Review of a minibinder against bacterial phosphoglycolate phosphatase

Target sequence: MKAAIFDLDGTLVDSAPDIAHAVNLMLADRGAPAQEVAFIETLVGEGARMLVVKLHRALGLPESDVDRDTRIYLNHYAARPVAESTLYADAATALPALRAAGIRLGVCTNKPEALAVQVLDRLGLLPHLSAVVGADTTPHVKPDPRPLLHTIEALGVTPGETVFVGDTGIDLACARAAGVRCRIVDWGTGRAVPIEEAARLRRFADLLPVPA

Starting binder, 72 residues: ASVSVFRSEEGNLFVKLRKGDLSVVFPLGADKEHAKNVLKALGFSKDEEFTVEMDDEEAEEAARSIREALFA

A model of the two together, with the target as the first chain:
């Protein structure tokens, strides 16, 4: 393994509280009732627009409002992206250790690129990364393999030299379509993804090479 | 195609390189090999022209490094 690429929301960062806050401000703007953080978390993974599509369907809100409400949601999120968000597991120590071991690090997320950069910066991960690919970095989003393949090429490695780490079936499907080994975290929404135990990741430090 | 350099809230310098619908964000100070990988990922050719969004010397250095990678 020469590179590790991570999803952001639900993998590196417990961002559901801040996402839910911004979603609920958008719902309040249109007079709709607030939703539970746990429910909103289930809508995350396919990008901001698809989050709003799913939300509108669940609440019976008009599809014609999706683009407007996505913009409103993202504006609220951008105003307060890291108020309650925290790093999962050992991310703060493991990512620097992986980089020091010569492993190239990237992020491939369905979060808009600028917001992903803000979150990674505020949580201290950005200096360890050699590529950040967000929802608008390419014309495609996960589970399409092209954002992940774009990240791999920017890191100067091959799919066979890379592990992708995620927390959803979207991440698993993306990695399989790209021909990349996938690890699924054992926290948050990752617990629900059906995968063999050997592909489960309990700590980011478990990606470190075994000493000779 | 455009190059921009930005300083994060934590004071770290980053480069955004964009061509059409593709971009990459990466740390400033990447060596020629990394710049070449980014250019390959964006599909740049030797004849590509850059628009440079510059507000300081570091942006100009980032643009120079990327141009050198194209012609090396």
């Amino acid at each position: 393994m020469k590179a590790a690429i991570f999803d952001l929301d639900g993998t590196l960062v417990d961002s559901a509280p801040d996402i839910a806050h911004a979603v609920n401000l958008m719902l309040a703007d249109r007079g709709a009732p607030a939703q539970e953080v746990a429910f909103i978390e289930t809508l995350v993974g396919e990008g901001a627009r698809m989050l709003v599509v799913k939300l509108h369907r669940a609440l019976g809100l008009p599809e014609s409002d999706v683009d407007r409400d996505t913009r409103i949601y993202l504006n609220h999120y951008a105003a307060r992206p890291v108020a309650e968000s925290t790093l999962y597991a050992d991310a703060a120590t493991a990512l620097p250790a992986l980089r020091a071991a010569g492993i190239r690090l990237g992020v491939c997320t369905n979060k808009p690129e600028a917001l992903a950069v803000q979150v990674l910066d505020r949580l201290g991960l950005l200096p360890h990364l050699s590529a950040v690919v967000g929802a608008d970095t390419t014309p495609h989003v996960k589970p399409d393999p092209r954002p992940l393949l774009h990240t791999i090429e920017a890191l100067g490695v091959t799919p066979g030299e890379t592990v992708f780490v995620g927390d959803t079936g979207i991440d698993l499907a993306c990695a399989r379509a790209a021909g990349v080994r996938c690890r699924i975290v054992d926290w948050g929404t990752g617990r629900a993804v059906p995968i063999e135990e050997a592909a489960r990741l309990r700590r980011f430090a478990d990606l470190l090479p075994v000493p000779a | 195609a455009s190059v921009s350099v930005f300083r994060s809230e934590e004071g770290n310098l980053f480069v955004k390189l964009r061509k059409g619908d593709l971009s990459v964000v990466f740390p400033l100070g990447a060596d020629k090999e990394h710049a070449k990988n980014v250019l390959k990922a964006l599909g740049f050719s030797k004849d590509e022209e850059f628009t440079v969004e510059m507000d300081d010397e570091e942006a100009e250095e980032a643009a120079r490094s990327i141009r050198e990678a194209l012609f090396a």

The site on the phosphatase comprised an exposed strand edge at Val132, flanked on one side by the charged helical residues Glu113, Asp121 and Arg122, and on the other by His150, Glu153 and Ala154. The binder's third strand lay along this edge, making backbone hydrogen bonds with target Val132 and Thr137. Its first two strands and their connecting loop faced the charged patch, while its first helix rested near target Ser130 and Ala154. All structures and binding outcomes described here were computed, and none was measured.

(1) Once Glu9→Tyr/Val38→Met was in the binder, predicted affinity was lower. The first replacement removed a loop residue's salt bridge to target Arg122, and the second enlarged a first-helix residue that had only grazed target Ala154. The mutant could not be placed reliably on the target, and neither replacement could be blamed alone.

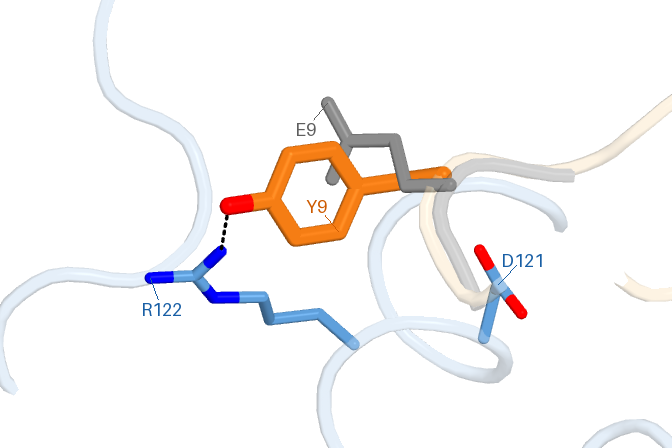
Glu9→Tyr near target Asp121 and Arg122, with the old side chain gray, the new one orange and target residues blue. Dashes in these pictures mark polar contacts in a single prediction; the discussion ignores those that don't recur across predictions.

(2) In the Glu10→Ala mutant, modelled recognition of the target was essentially intact. This loop position kept its backbone hydrogen bond to target Asp121 but lost both its packing against that residue and the close approach of like charges. The two losses may have offset each other. The starting design remained the parent sequence.

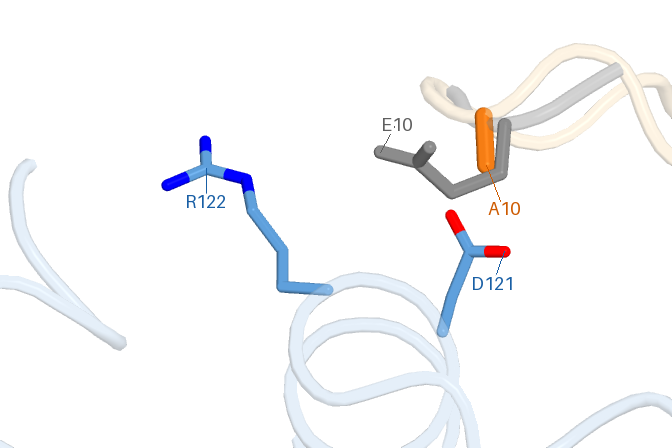
Glu10→Ala beside target Asp121 and Arg122.

(3) Lys16→Pro/Arg18→Met was expected to weaken the complex greatly. On the binder's second strand, Lys16 had packed against target Glu113 and formed a salt bridge with it, whereas Arg18 had no consistent partner. No dependable binding mode emerged. Proline lacks both the charge and a backbone NH, so it may have cost the bridge and disturbed the sheet, but it was not tested alone.

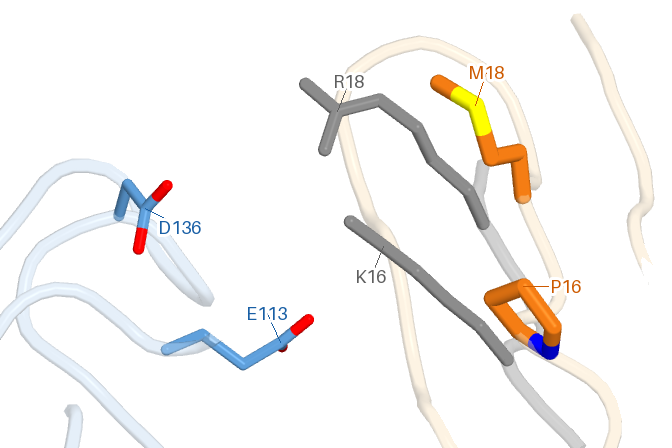
Lys16→Pro/Arg18→Met overlaid on the parent's pose, with target Glu113 and Asp136.

(4) With Glu10→Arg in the sequence, computed affinity was lower. A positive charge in the binder's loop might have seemed a natural partner for target Asp121, yet the mutant's placement became uncertain. Since alanine had been tolerated, arginine's bulk or repulsion from target Arg122 was a likelier cause than loss of the glutamate.

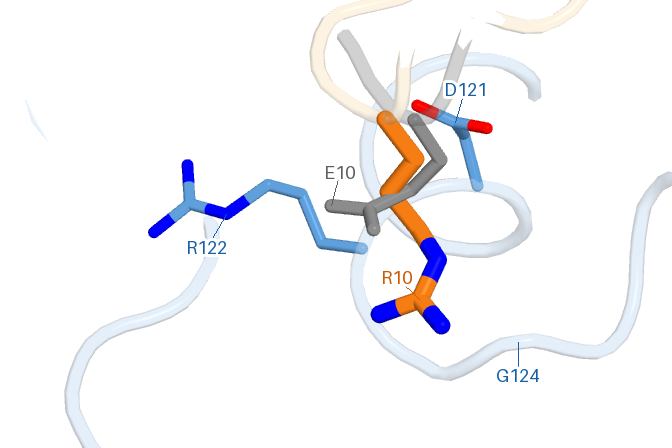
Glu10→Arg with target Asp121, Arg122 and Gly124.

(5) In the Phe14→Trp/His34→Met mutant, predicted recognition was much poorer. Binder Phe14, on the second strand, had rested against target Leu126, and binder His34, on the first helix, had hydrogen-bonded to the backbone of target Ser130. The larger ring may have crowded the interface, or methionine may have suited its surroundings poorly. No trustworthy complex was available to distinguish these possibilities.

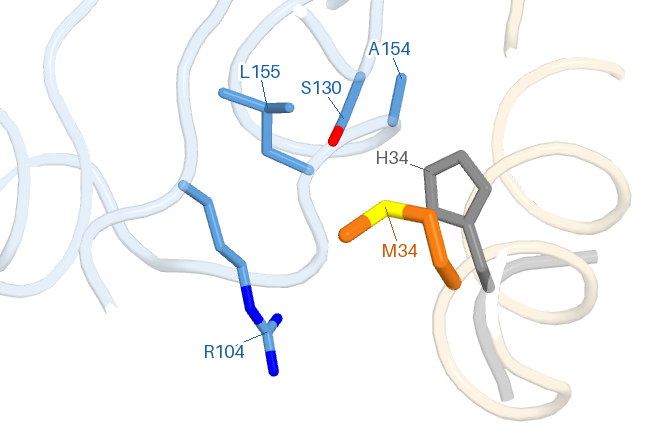
His34→Met among target Arg104, Ser130, Ala154 and Leu155.

(6) Glu10→Asp/Ser23→Gln was predicted to weaken the complex severely. Aspartate preserved the loop's negative charge near target Asp121. Binder Ser23, on the third strand, had hydrogen-bonded to target Glu113 and, through its backbone, to target Thr137 and His150. Glutamine was plausibly too long for that network, although the paired replacements and an unresolved binding mode left this open.

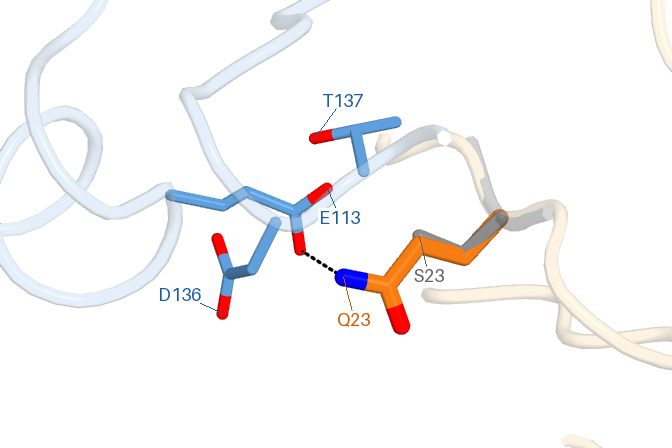
Ser23→Gln near target Glu113, Asp136 and Thr137.

(7) Once Ser23→Thr was introduced alone, predicted affinity was far lower, and the binder had no well-defined position. Threonine still offered a hydroxyl to target Glu113, but added a methyl branch next to the backbone that had paired with target Thr137. This suggested room for little more than serine, consistent with the glutamine mutant.

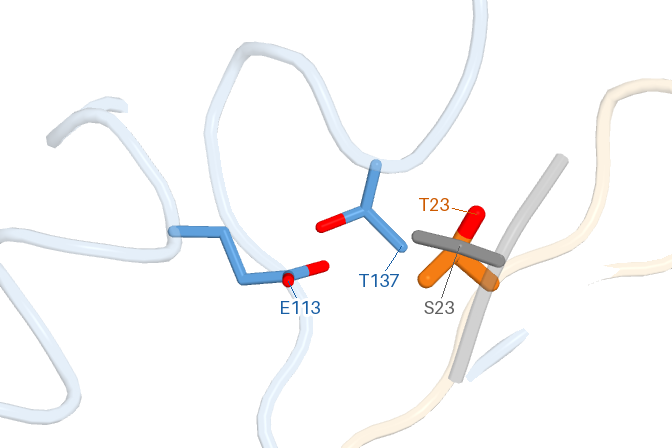
Ser23→Thr beside target Glu113 and Thr137.

(8) In the Ser8→Thr mutant, modelled recognition was better. This first-strand residue hydrogen-bonded to and packed against target Asp121 both before and after, so the contacts did not explain the gain. Threonine's preference for strands may have steadied the local backbone. The mutant became the parent sequence.

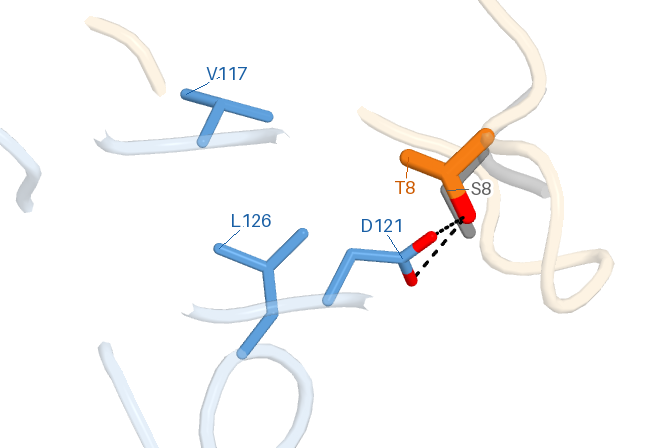
Ser8→Thr with target Val117, Asp121 and Leu126.

(9) Lys16→Arg/Lys40→Leu was expected to weaken the complex sharply relative to the new parent. Binder Lys16 had supplied the salt bridge to target Glu113, while Lys40, on the binder's first helix, had only brushed target Glu153. Arginine kept the charge but perhaps not the required geometry. The mutant's orientation was uncertain, however, and leucine could also have contributed.

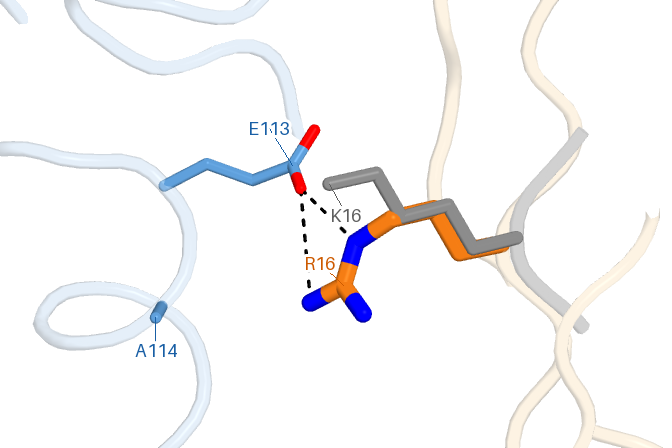
Lys16→Arg near target Glu113 and Ala114.

(10) With Glu9→Ala/Phe14→Thr in place, computed affinity was about unchanged. Binder Ala9 kept a backbone hydrogen bond to target Asp121 without the salt bridge to Arg122, and binder Thr14 scarcely reached target Leu126. Binder Glu10, Asn12 and Val25 gained packing against target Arg122, Pro127 and Val117, respectively, while binder Phe6, Val24 and Pro27 lost theirs against target Val117, His150 and Ser130. These shifts may have balanced out, and the parent sequence was retained.

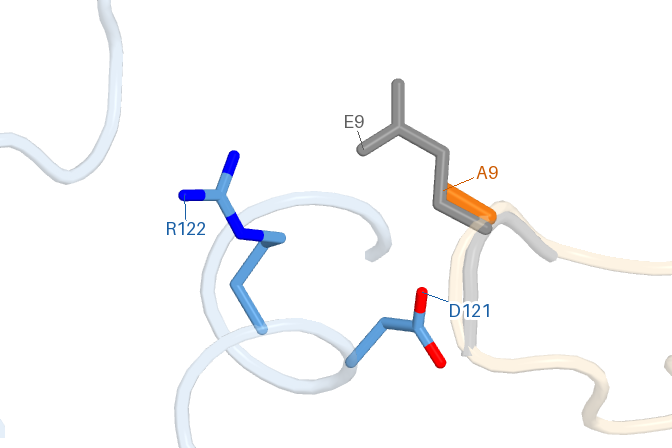
Glu9→Ala beside target Asp121 and Arg122.

(11) In the Leu22→Lys mutant, predicted recognition was poorer. Leucine on the third strand had packed against target Thr138 and His150, whereas lysine kept only the histidine contact. A branched nonpolar side chain probably covered this patch better than a flexible, charged one.

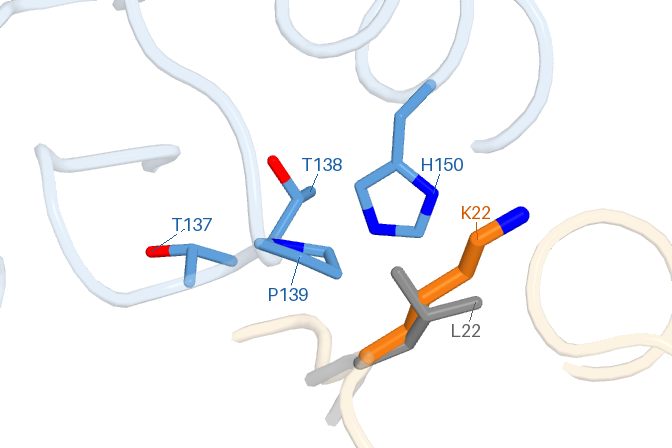
Leu22→Lys among target Thr137, Thr138, Pro139 and His150.

(12) Val25→Ser was predicted to weaken the complex greatly, and left no credible binding mode. The binder's valine had leaned on target Glu113 while its backbone paired with target Val132. Serine has less nonpolar surface and a weaker strand preference, so it likely undermined both packing and pairing.

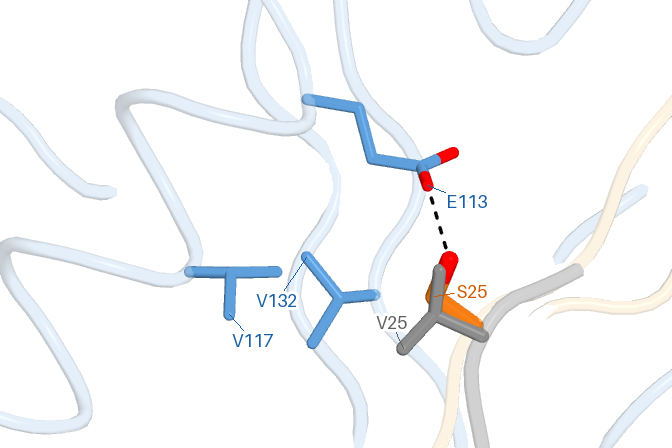
Val25→Ser with target Glu113, Val117 and Val132.

(13) Once Thr8→His/Val25→Tyr was in the sequence, modelled affinity was much lower. Rings replaced two compact binder residues, one hydrogen-bonded to target Asp121 and the other paired with target Val132. Crowding at either position was plausible, but the complex was too poorly defined to show it.

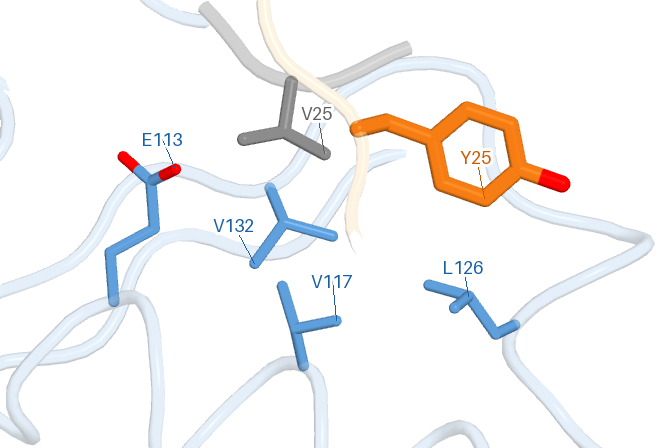
Val25→Tyr among target Glu113, Val117, Leu126 and Val132.

(14) In the Ala41→Ser mutant, computed recognition was far poorer, with no settled placement. The alanine, on the binder's first helix, had sat against target Glu153 and Ala154. Burying a hydroxyl there may have been costly, and serine also favors helices less than alanine does.

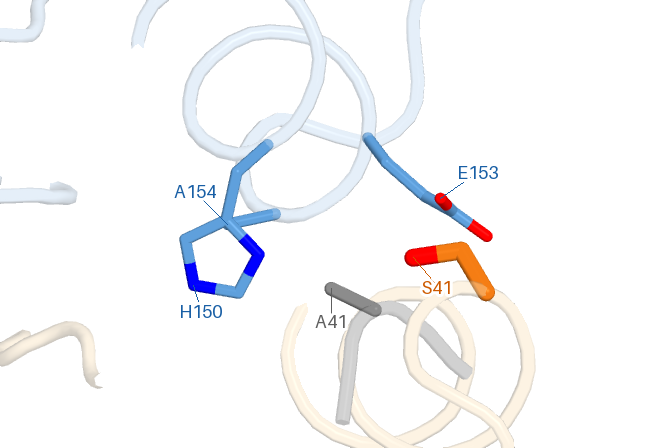
Ala41→Ser overlaid on the parent's pose, with target His150, Glu153 and Ala154.

(15) Glu9→Val/Val25→Glu was expected to weaken the complex severely, and gave no reliable arrangement. The loop's salt bridge to target Arg122 was removed, but mutant 10 had tolerated that loss. Suspicion therefore fell on binder Glu25, which put an acid where valine had packed against target Glu113, although neither replacement was isolated.

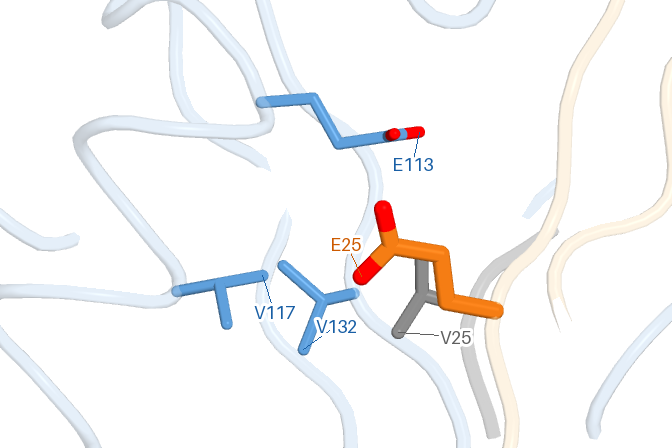
Val25→Glu overlaid on the parent's pose, with target Glu113, Val117 and Val132.

(16) With Asn12→Tyr/His34→Asn in the sequence, predicted affinity was much higher. Binder position 12, on the second strand, traded a hydrogen bond to target Asp121 for packing against target Pro127. Binder position 34 gave up its hold on target Ser130 and had no lasting contact. The binder also shifted: its Phe14 moved from target Leu126 to Val117, its Val25 gained packing against target Val117 and Val132, and its Phe6 and Val24 left target Val117 and His150, respectively. Aromatic rings pack well against proline, which may have helped, but the gain could be credited only to the pair. Both replacements were kept.

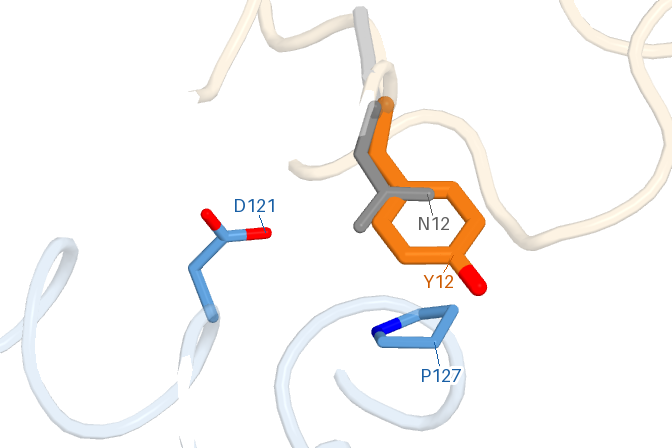
Asn12→Tyr near target Asp121 and Pro127.

The best design carried Ser8→Thr/Asn12→Tyr/His34→Asn and was predicted to bind far better than the start, with a confidently modelled interface.

Final sequence: ASVSVFRTEEGYLFVKLRKGDLSVVFPLGADKENAKNVLKALGFSKDEEFTVEMDDEEAEEAARSIREALFA

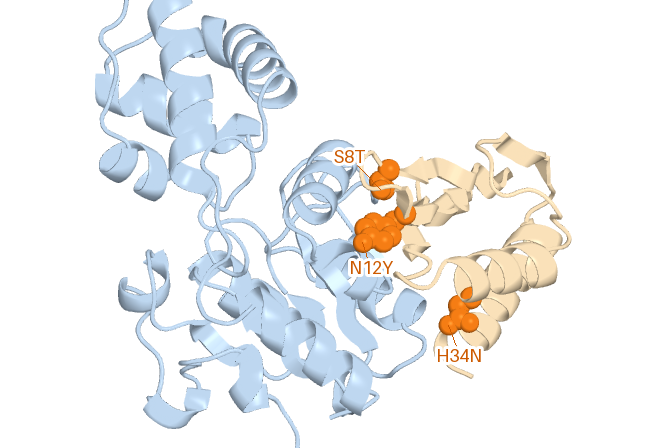
The whole final complex, with the target pale blue, the binder pale orange and side chains that differ from the start as orange spheres.

Overall, the predictions favored a binder strand paired with target Val132 and Thr137 and carrying closely fitting side chains. These were nonpolar Leu22 against target Thr138 and His150, small polar Ser23 bonded to target Glu113, and compact, branched Val25 against target Val117 and Val132. Around that strand, they favored binder Lys16 opposite target Glu113, binder Thr8 at target Asp121, and an aromatic Tyr12 on target Pro127, tested only together with binder Asn34.

The final model drew further nonpolar packing from binder Phe14 on target Val117, binder Phe26 on target Ala154, binder Pro27 around target Leu126 and Leu129 to Val132, and binder Phe71 on target Arg104, Ser130 and Leu155. Binder loop positions 9 and 10 appeared less demanding, since alanine preserved their backbone bonds to target Asp121.

The single replacements that the predictions disfavored added a branch at binder position 23, a hydroxyl at 25 or 41, or a positive charge at 10 or 22, although position 41 was not among the final contacts. Replacing binder Lys16 or putting a bulky or acidic residue at position 25 also looked worth avoiding, on the weaker evidence of double mutants.